# Editing a helical minibinder against SecB

A histidine on a helical stretch of the protein-export protein SecB, from Alphaproteobacteria, offers a binder both a hydrogen-bonding partner and a ring to lean against. It lies at the site chosen by our starting design, a 71-residue minibinder. All structures and binding outcomes here come from computation, not experiment.

Target sequence: MDEQDNLSITGNAPLENGEDTMPAAGLISQYIKDLSFENPNAPAIFQNPAAPAIDVQFNIGAAQVGEEVHEVTLKIEVRADAEGQTAFIVDLAYAGLFGLRNIPGEHVQPFLLGEAPRLLFPFARRVLADAVRDGGFPPLMLEPIDFAALYLQQSENQPQPTVSGFGQA

Starting binder: SARAVVRRHEDELRREGASPDTVEKFREKYESLRRKAEEEGVEDPDEFIIRMISFYYRLFLYEVRAARRRQ

The two are predicted to dock like this:
């Protein structure tokens, strides 16, 4: 029962070994935290021949939810407009629980805000593509994301959305 | 191995125009990750260290290329 198999009901394989000093991080579980899809001009919008202009915004957050467990949330907001009409709006918060063990402190944020979102992105992309397809539009396949660039933008600038001073936010 | 991955990334950064200081800063990220494993005498660190070094390589490469574009 309590032998060295160290069964964990929260994961697939238990974490164990005699190398307690080794850095380790793993995805424990992942889930949709929030998903909304709006199709405000259906059915008329389906007669509009213009290809929609797509705007995508990303935001990444992390919160500690246990002693060695963090929730990473990849937020993706998509707006599609065709000739001044909203085609669709999608808001997705896709999350994963990550266990971190023996990680030197200077690497915790780079993992949680850079690498973890990269690991979650393929799944989030599928959720978005499915939602857009089910909304009656061609599937939206997001291009590969430069998560290094995104990480630098967020870490450098812990968002100052409305106080940039360049006329408007 | 992680050491082989680090060496390859250092060479790639140099080919992209990274300064010796930039390459040294990249190597410091690896050594910081590996310090605990080195204290235990582990030669080949686990998958996490390799994954993080690959992430840091992408960070450093992005900044090296961005600096070149400003020229």
């Amino acid at each position: 029962m309590d032998e060295q198999d160290n069964l964990s009901i929260t994961g697939n394989a238990p974490l164990e070994n005699g190398e307690d000093t080794m850095p380790a991080a793993g995805l424990i579980s992942q889930y949709i935290k929030d998903l909304s899809f709006e199709n405000p001009n259906a059915p008329a919008i389906f007669q509009n021949p213009a290809a929609p202009a797509i705007d995508v915004q990303f935001n990444i957050g992390a919160a500690q939810v246990g002693e060695e467990v963090h929730e990473v949330t990849l937020k993706i907001e998509v707006r599609a407009d065709a000739e001044g009409q909203t085609a669709f709006i999608v808001d997705l918060a896709y999350a994963g629980l990550f266990g971190l063990r023996n990680i030197p402190g200077e690497h915790v944020q780079p993992f949680l805000l850079g690498e973890a979102p990269r690991l979650l992105f393929p799944f989030a992309r599928r959720v978005l593509a499915d939602a857009v397809r089910d909304g009656g539009f061609p599937p939206l396949m997001l291009e590969p994301i430069d998560f290094a660039a995104l990480y630098l933008q967020q870490s450098e600038n812990q968002p100052q959305p409305t106080v940039s001073g360049f006329g408007q936010a | 191995s992680a050491r082989a991955v680090v060496r390859r990334h250092e060479d790639e950064l140099r080919r992209e125009g990274a300064s010796p200081d930039t390459v040294e800063k990249f190597r410091e990220k690896y050594e910081s990750l590996r310090r605990k494993a080195e204290e235990e005498g582990v030669e080949d660190p686990d998958e996490f260290i390799i994954r993080m070094i690959s992430f840091y390589y992408r960070l450093f490469l992005y900044e090296v290329r961005a600096a070149r574009r400003r020229q």

That histidine is the target's H107, which the binder meets with S32 and L33 on helix 2 and Y56 on helix 3. Helix 3 also crosses the target's nonpolar P110 and F111, passes the charged E115 and R118, and reaches A148, Y151 and L152. Edits always refer to binder residues, and each variant is compared with the current lead, initially the starting design.

## F55W and R58M

With F55W and R58M, both on helix 3, predicted affinity falls. F55 had rested against the target's P110, G114, A148 and Y151, while R58 formed a salt bridge to E115 beside the like-charged R118. The variant has no reliable pose. Tryptophan may be too bulky, or the salt bridge may be missed, but the pair cannot separate these effects.

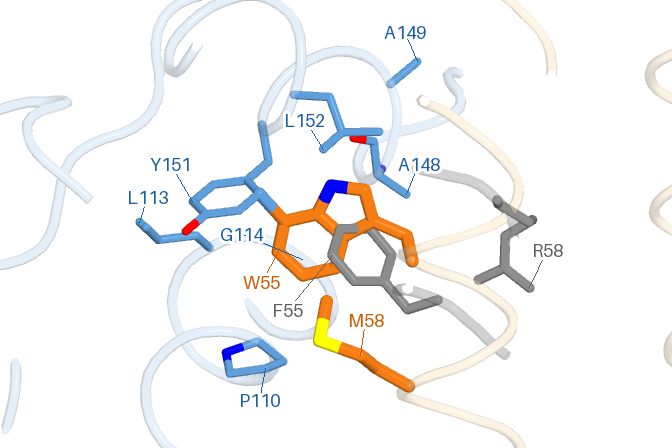
F55W and R58M near the target's P110, G114, A148 and Y151, with old side chains gray, new ones orange and target residues blue. These views use one predicted model apiece and draw its polar contacts as dashes; the discussion ignores those that don't recur across predictions.

## L33W

L33W, on helix 2, is expected to reduce affinity. The leucine lies against the target's H107, and with tryptophan the model cannot place the binder confidently. A large, rigid indole plausibly crowds this spot.

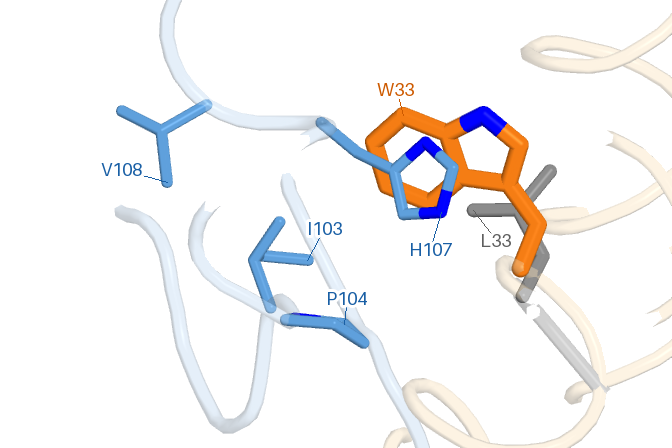
L33W laid onto the earlier pose, with the target's I103, P104, H107 and V108.

## Y56P

Y56P leaves predicted affinity about level, so the current lead stays. This helix 3 tyrosine hydrogen-bonds to the target's H107 and touches P110, whereas proline only grazes H107. The binder shifts: F48 loses the target's A25 and F111, and M52 loses P110. In exchange, the binder's K29 backbone hydrogen-bonds to H107, K36 hydrogen-bonds to N102, and E40 meets P23. These gains may offset the losses, though proline remains an awkward residue for a helix.

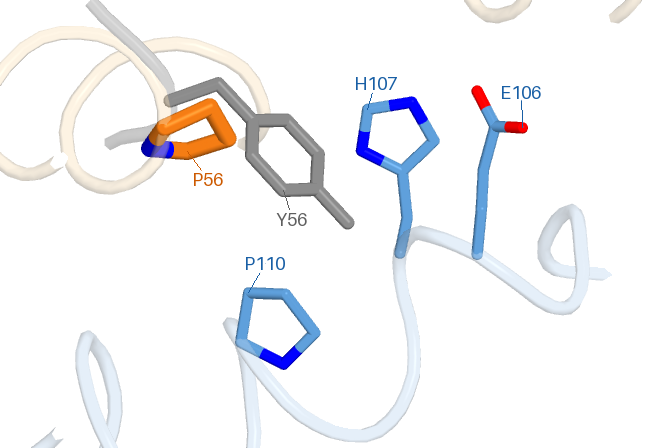
Y56P beside the target's E106, H107 and P110.

## F48L and Y62H

Together, F48L and Y62H on helix 3 make little difference to predicted affinity, and the pair is not kept. F48 had spanned the target's P23, A24, A25, I103 and F111. In a shifted pose, the smaller leucine retains only F111, while H62 touches A149 and L152 as tyrosine did. Both edits could be neutral, or their effects could cancel.

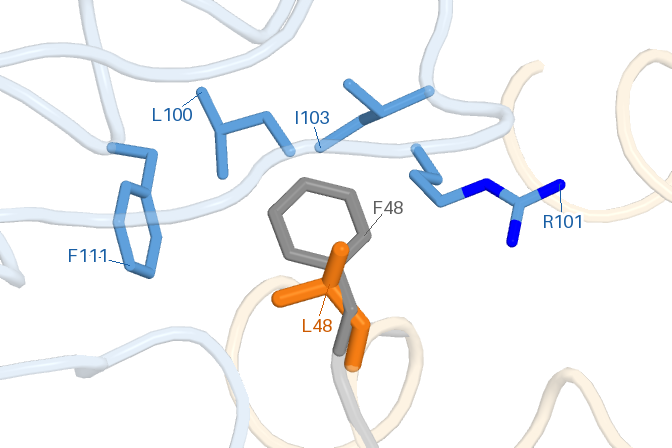
F48L with the old binder laid onto the new pose, near the target's L100, R101, I103 and F111.

## R58Y and E63Q

The combination of R58Y and E63Q is expected to hurt. Both edits remove a charge from helix 3: R58 had paired with the target's E115, and E63 had touched L152. No dependable pose emerges. Losing the salt bridge is an explanation shared with the R58M variant, but each time a second edit could be responsible.

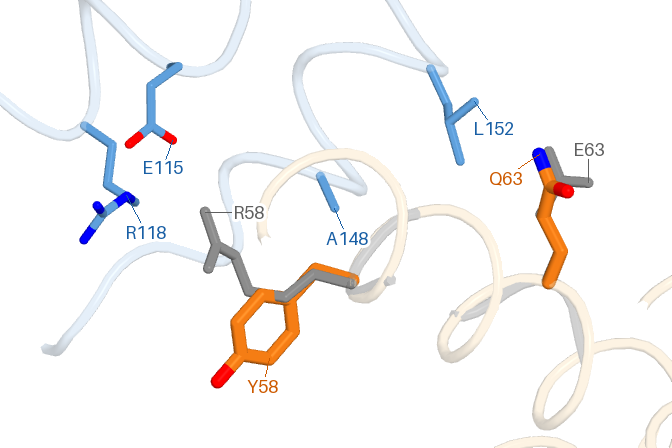
R58Y and E63Q laid onto the earlier pose, with the target's E115, R118, A148 and L152.

## F55A and L59V

A binder carrying F55A and L59V is less likely to bind, by the model. F55 and L59, a turn apart on helix 3, jointly cover the target's A148 and Y151, with L59 extending to L152. The variant's placement is uncertain. Shortening both side chains probably leaves this nonpolar surface poorly covered.

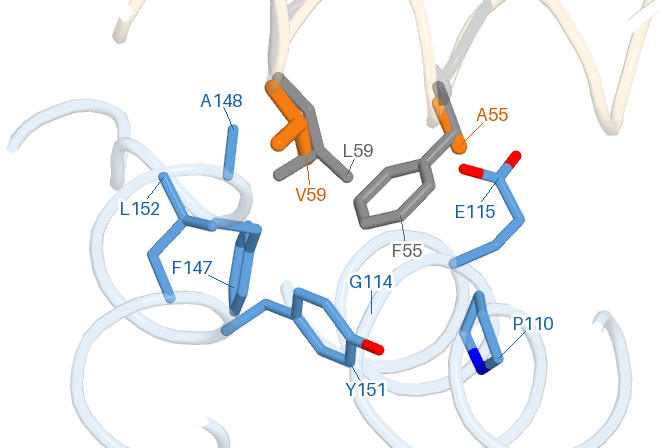
F55A and L59V laid onto the earlier pose, near the target's P110, G114, A148, Y151 and L152.

## M52I and Y56I

Predicted affinity drops with M52I and Y56I. On helix 3, M52 had reached the target's P110 and F111, and Y56 had engaged H107 and P110. The model finds no convincing arrangement for the variant. Isoleucine branches close to the backbone and may lack methionine's flexible reach. The lost tyrosine hydrogen bond is an incomplete explanation, since Y56P gives it up without a net penalty.

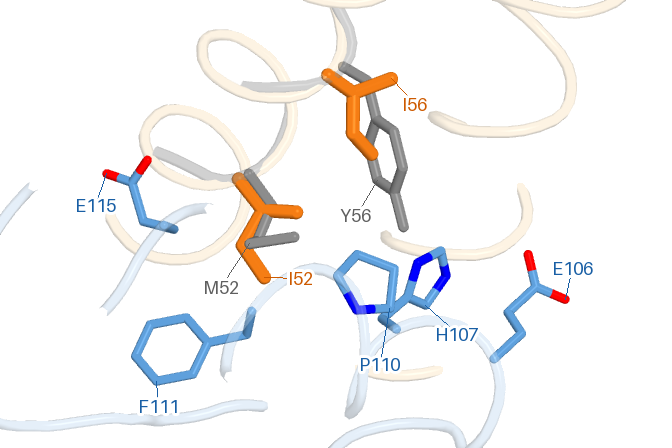
M52I and Y56I laid onto the earlier pose, with the target's H107, P110 and F111.

## F55K and Y56H

F55K with Y56H is expected to lower affinity. These helix 3 aromatics had covered the target from H107 and P110 across to Y151, and their replacements yield no trustworthy pose. Burying a lysine charge where phenylalanine sat is likely costly, although the shorter histidine may contribute too.

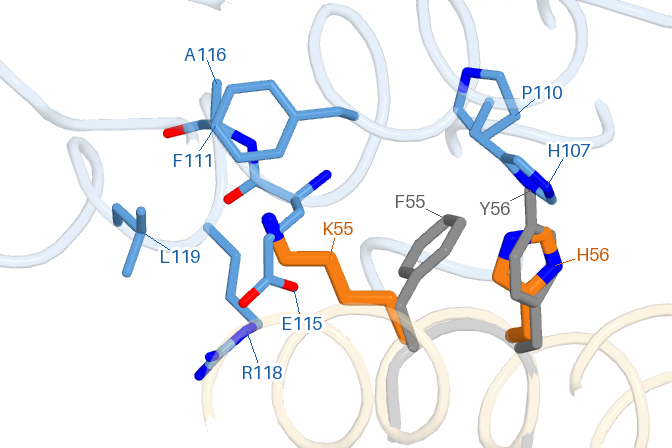
F55K and Y56H laid onto the earlier pose, near the target's H107, P110, F111 and E115.

## D44L and R51M

With D44L and R51M, predicted affinity rises sharply, and this variant becomes the current lead. D44, in the loop before helix 3, had no steady target contact, while leucine lightly brushes A24, N102, I103 and P104. On helix 3, R51 had formed a salt bridge with the target's E115 and touched L119. Methionine stays against E115 and now meets F111. The pose shifts, bringing the binder's V42 against N102.

Replacing charges with nonpolar side chains probably suits the surface around I103 and F111, even at the cost of a salt bridge. The gain belongs to the pair.

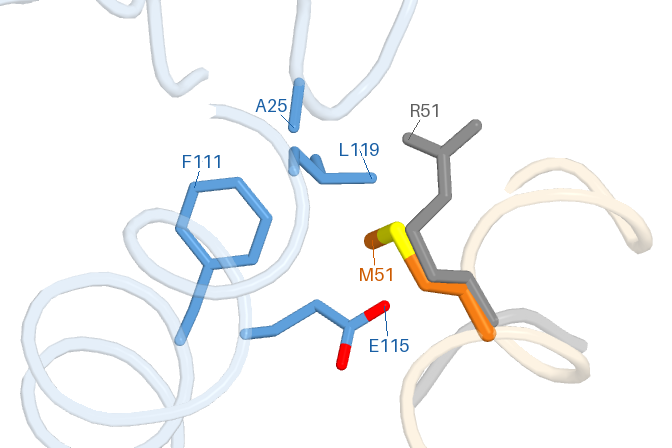
R51M with the target's A25, F111, E115 and L119.

## F48A

F48A is expected to reduce affinity greatly. In the current lead, this helix 3 ring contacts the target's A24, A25, I103 and F111, but alanine only skims A24 and A25. The binder's M52 trades P110 for H107, and L44 settles against N102. Neither adjustment seems to make up for the missing bulk, some of which leucine preserved in the earlier F48L variant.

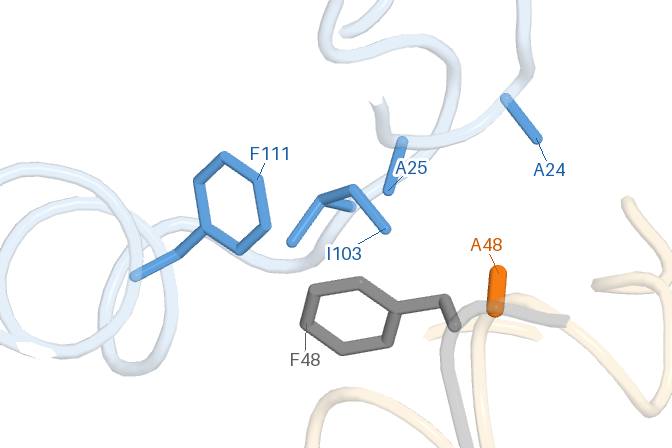
F48A among the target's A24, A25, I103 and F111.

## L44D and M51L

Predicted affinity falls steeply with L44D and M51L, and no reliable pose remains. The loop regains its aspartate in place of the leucine near the target's I103 and P104, while a branched leucine replaces the methionine against F111 and E115. A nonpolar residue at 51 is thus no guarantee, though either the loop charge or leucine's shape could be at fault.

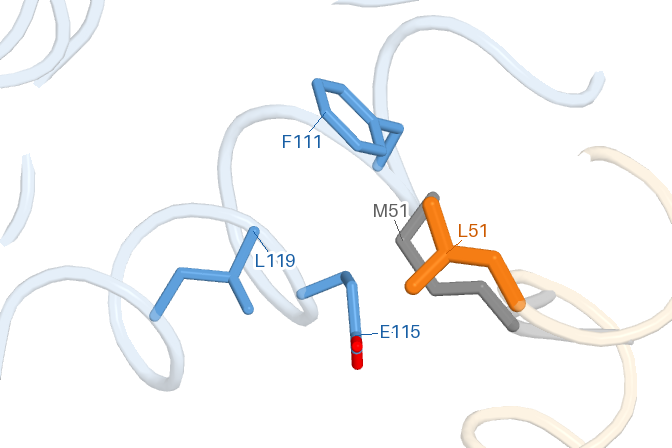
M51L laid onto the earlier pose, with the target's F111, E115 and L119.

## L44Y and M51R

L44Y plus M51R makes the design far less likely to bind, by the model. Tyrosine enlarges the loop residue that brushed the target's A24 and N102 to P104, and arginine returns beside F111 and E115. The binding mode becomes uncertain. Because both positions change again, we still cannot divide the credit between L44 and M51.

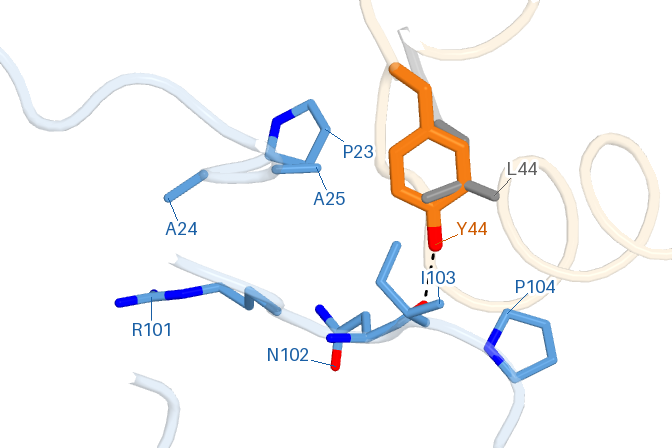
L44Y near the target's A24, N102, I103 and P104.

## F48Y

F48Y is expected to hurt badly. It adds just a hydroxyl to the helix 3 ring nestled among the target's A24, A25, I103 and F111, yet the model no longer settles on a pose. That largely nonpolar pocket may offer the hydroxyl neither room nor a hydrogen-bonding partner.

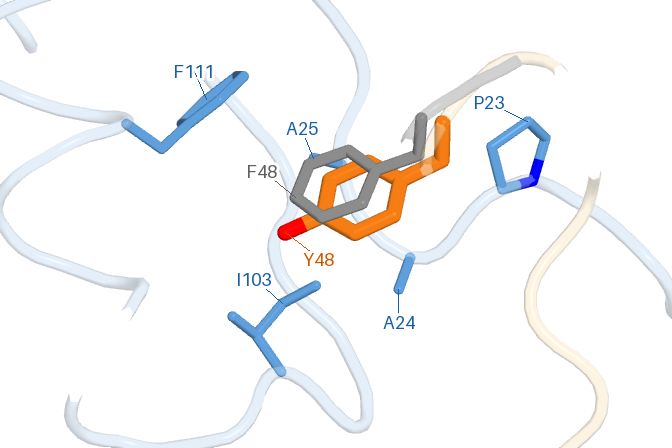
F48Y with the target's P23, A24, A25, I103 and F111.

## K36M and F55K

K36M and F55K bring a large fall in predicted affinity. K36, on helix 2, had leaned on the target's P104, and F55 had covered the patch around G114. The variant cannot be placed with confidence. Lysine at 55 now appears in two weaker-ranking variants, which makes it the natural suspect, although it is never tested alone.

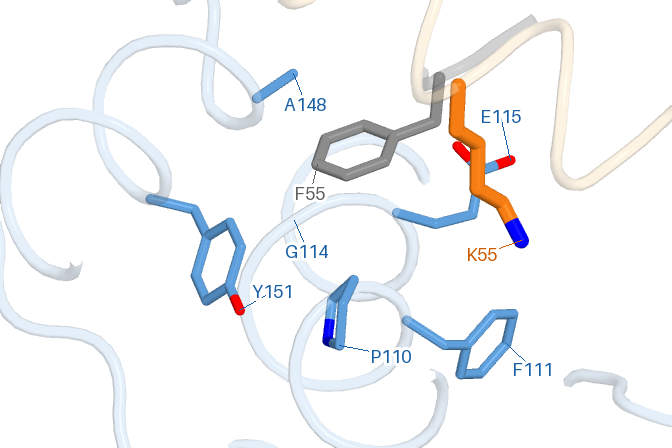
F55K near the target's P110, F111, G114, E115, A148 and Y151.

## Y62H

Y62H on its own is expected to enhance affinity, and it joins the current lead. Near the end of helix 3, histidine touches the target's A149 and L152 just as tyrosine did, so the contacts do not explain the gain. The earlier neutral result included F48L and lacked L44 and M51, and either difference could have hidden the benefit.

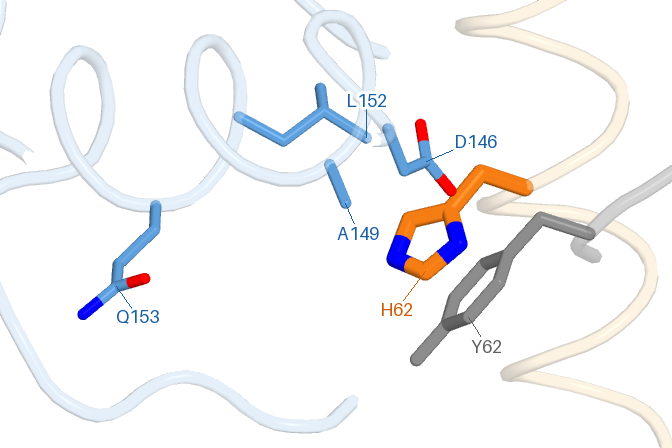
Y62H with the target's D146, A149, L152 and Q153.

## L33I

With L33I, predicted affinity falls a long way. The helix 2 leucine rests against the target's H107, and its isomer leaves the pose unresolved. Since size is unchanged, branching nearer the backbone may spoil the fit or unsettle the helix. Together with L33W, this suggests a position sensitive to shape.

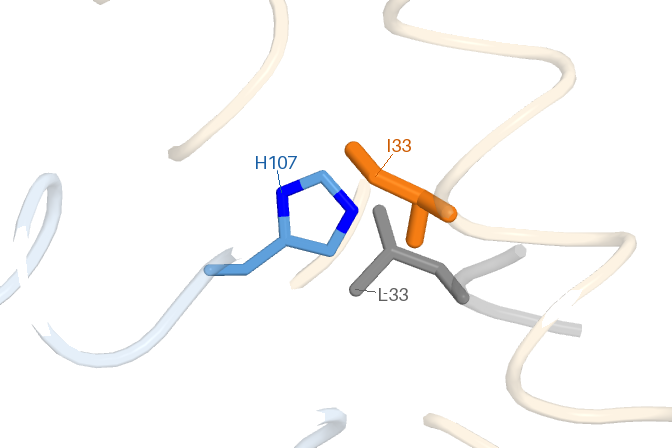
L33I beside the target's H107.

## The resulting design

The best design carries D44L, R51M and Y62H. Its predicted affinity is far above that of the start, and its interface is modelled with confidence.

Final binder: SARAVVRRHEDELRREGASPDTVEKFREKYESLRRKAEEEGVELPDEFIIMMISFYYRLFLHEVRAARRRQ

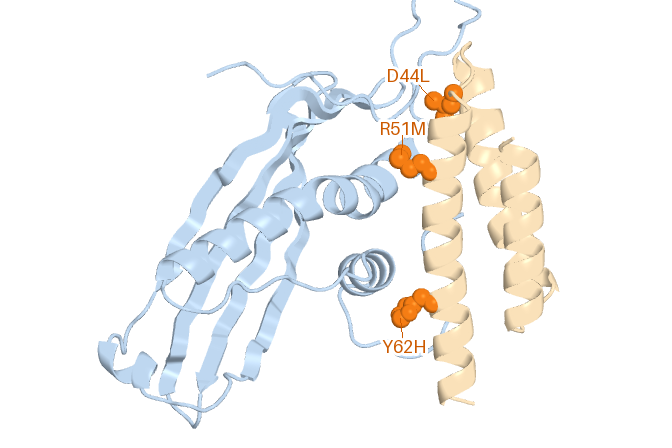
The final complex, with the target pale blue, the binder pale orange and side chains that differ from the start as orange spheres.

## What SecB wants from a binder

The predictions favor a largely nonpolar face on helix 3. Phenylalanine at 48 fills the space among the target's A24, A25, I103 and F111, and flexible methionines at 51 and 52 flank F111. F55 and L59 cover the surface from P110 to L152, while the binder's L59, F60 and E63 reach the target's F166. Histidine is preferred to tyrosine at 62, and leucine at 44 is favored in combination with M51.

Around the target's H107, the modelled interface uses hydrogen bonds from S32 and Y56 and contact from L33. Y56 can be traded away if the binder repositions, but neither replacement for L33 is tolerated.

The clearest things to avoid are alanine or tyrosine at 48 and tryptophan or isoleucine at 33. Paired edits also argue, less directly, against making 55 smaller, bulkier or charged, and against restoring the original charges at 44 and 51.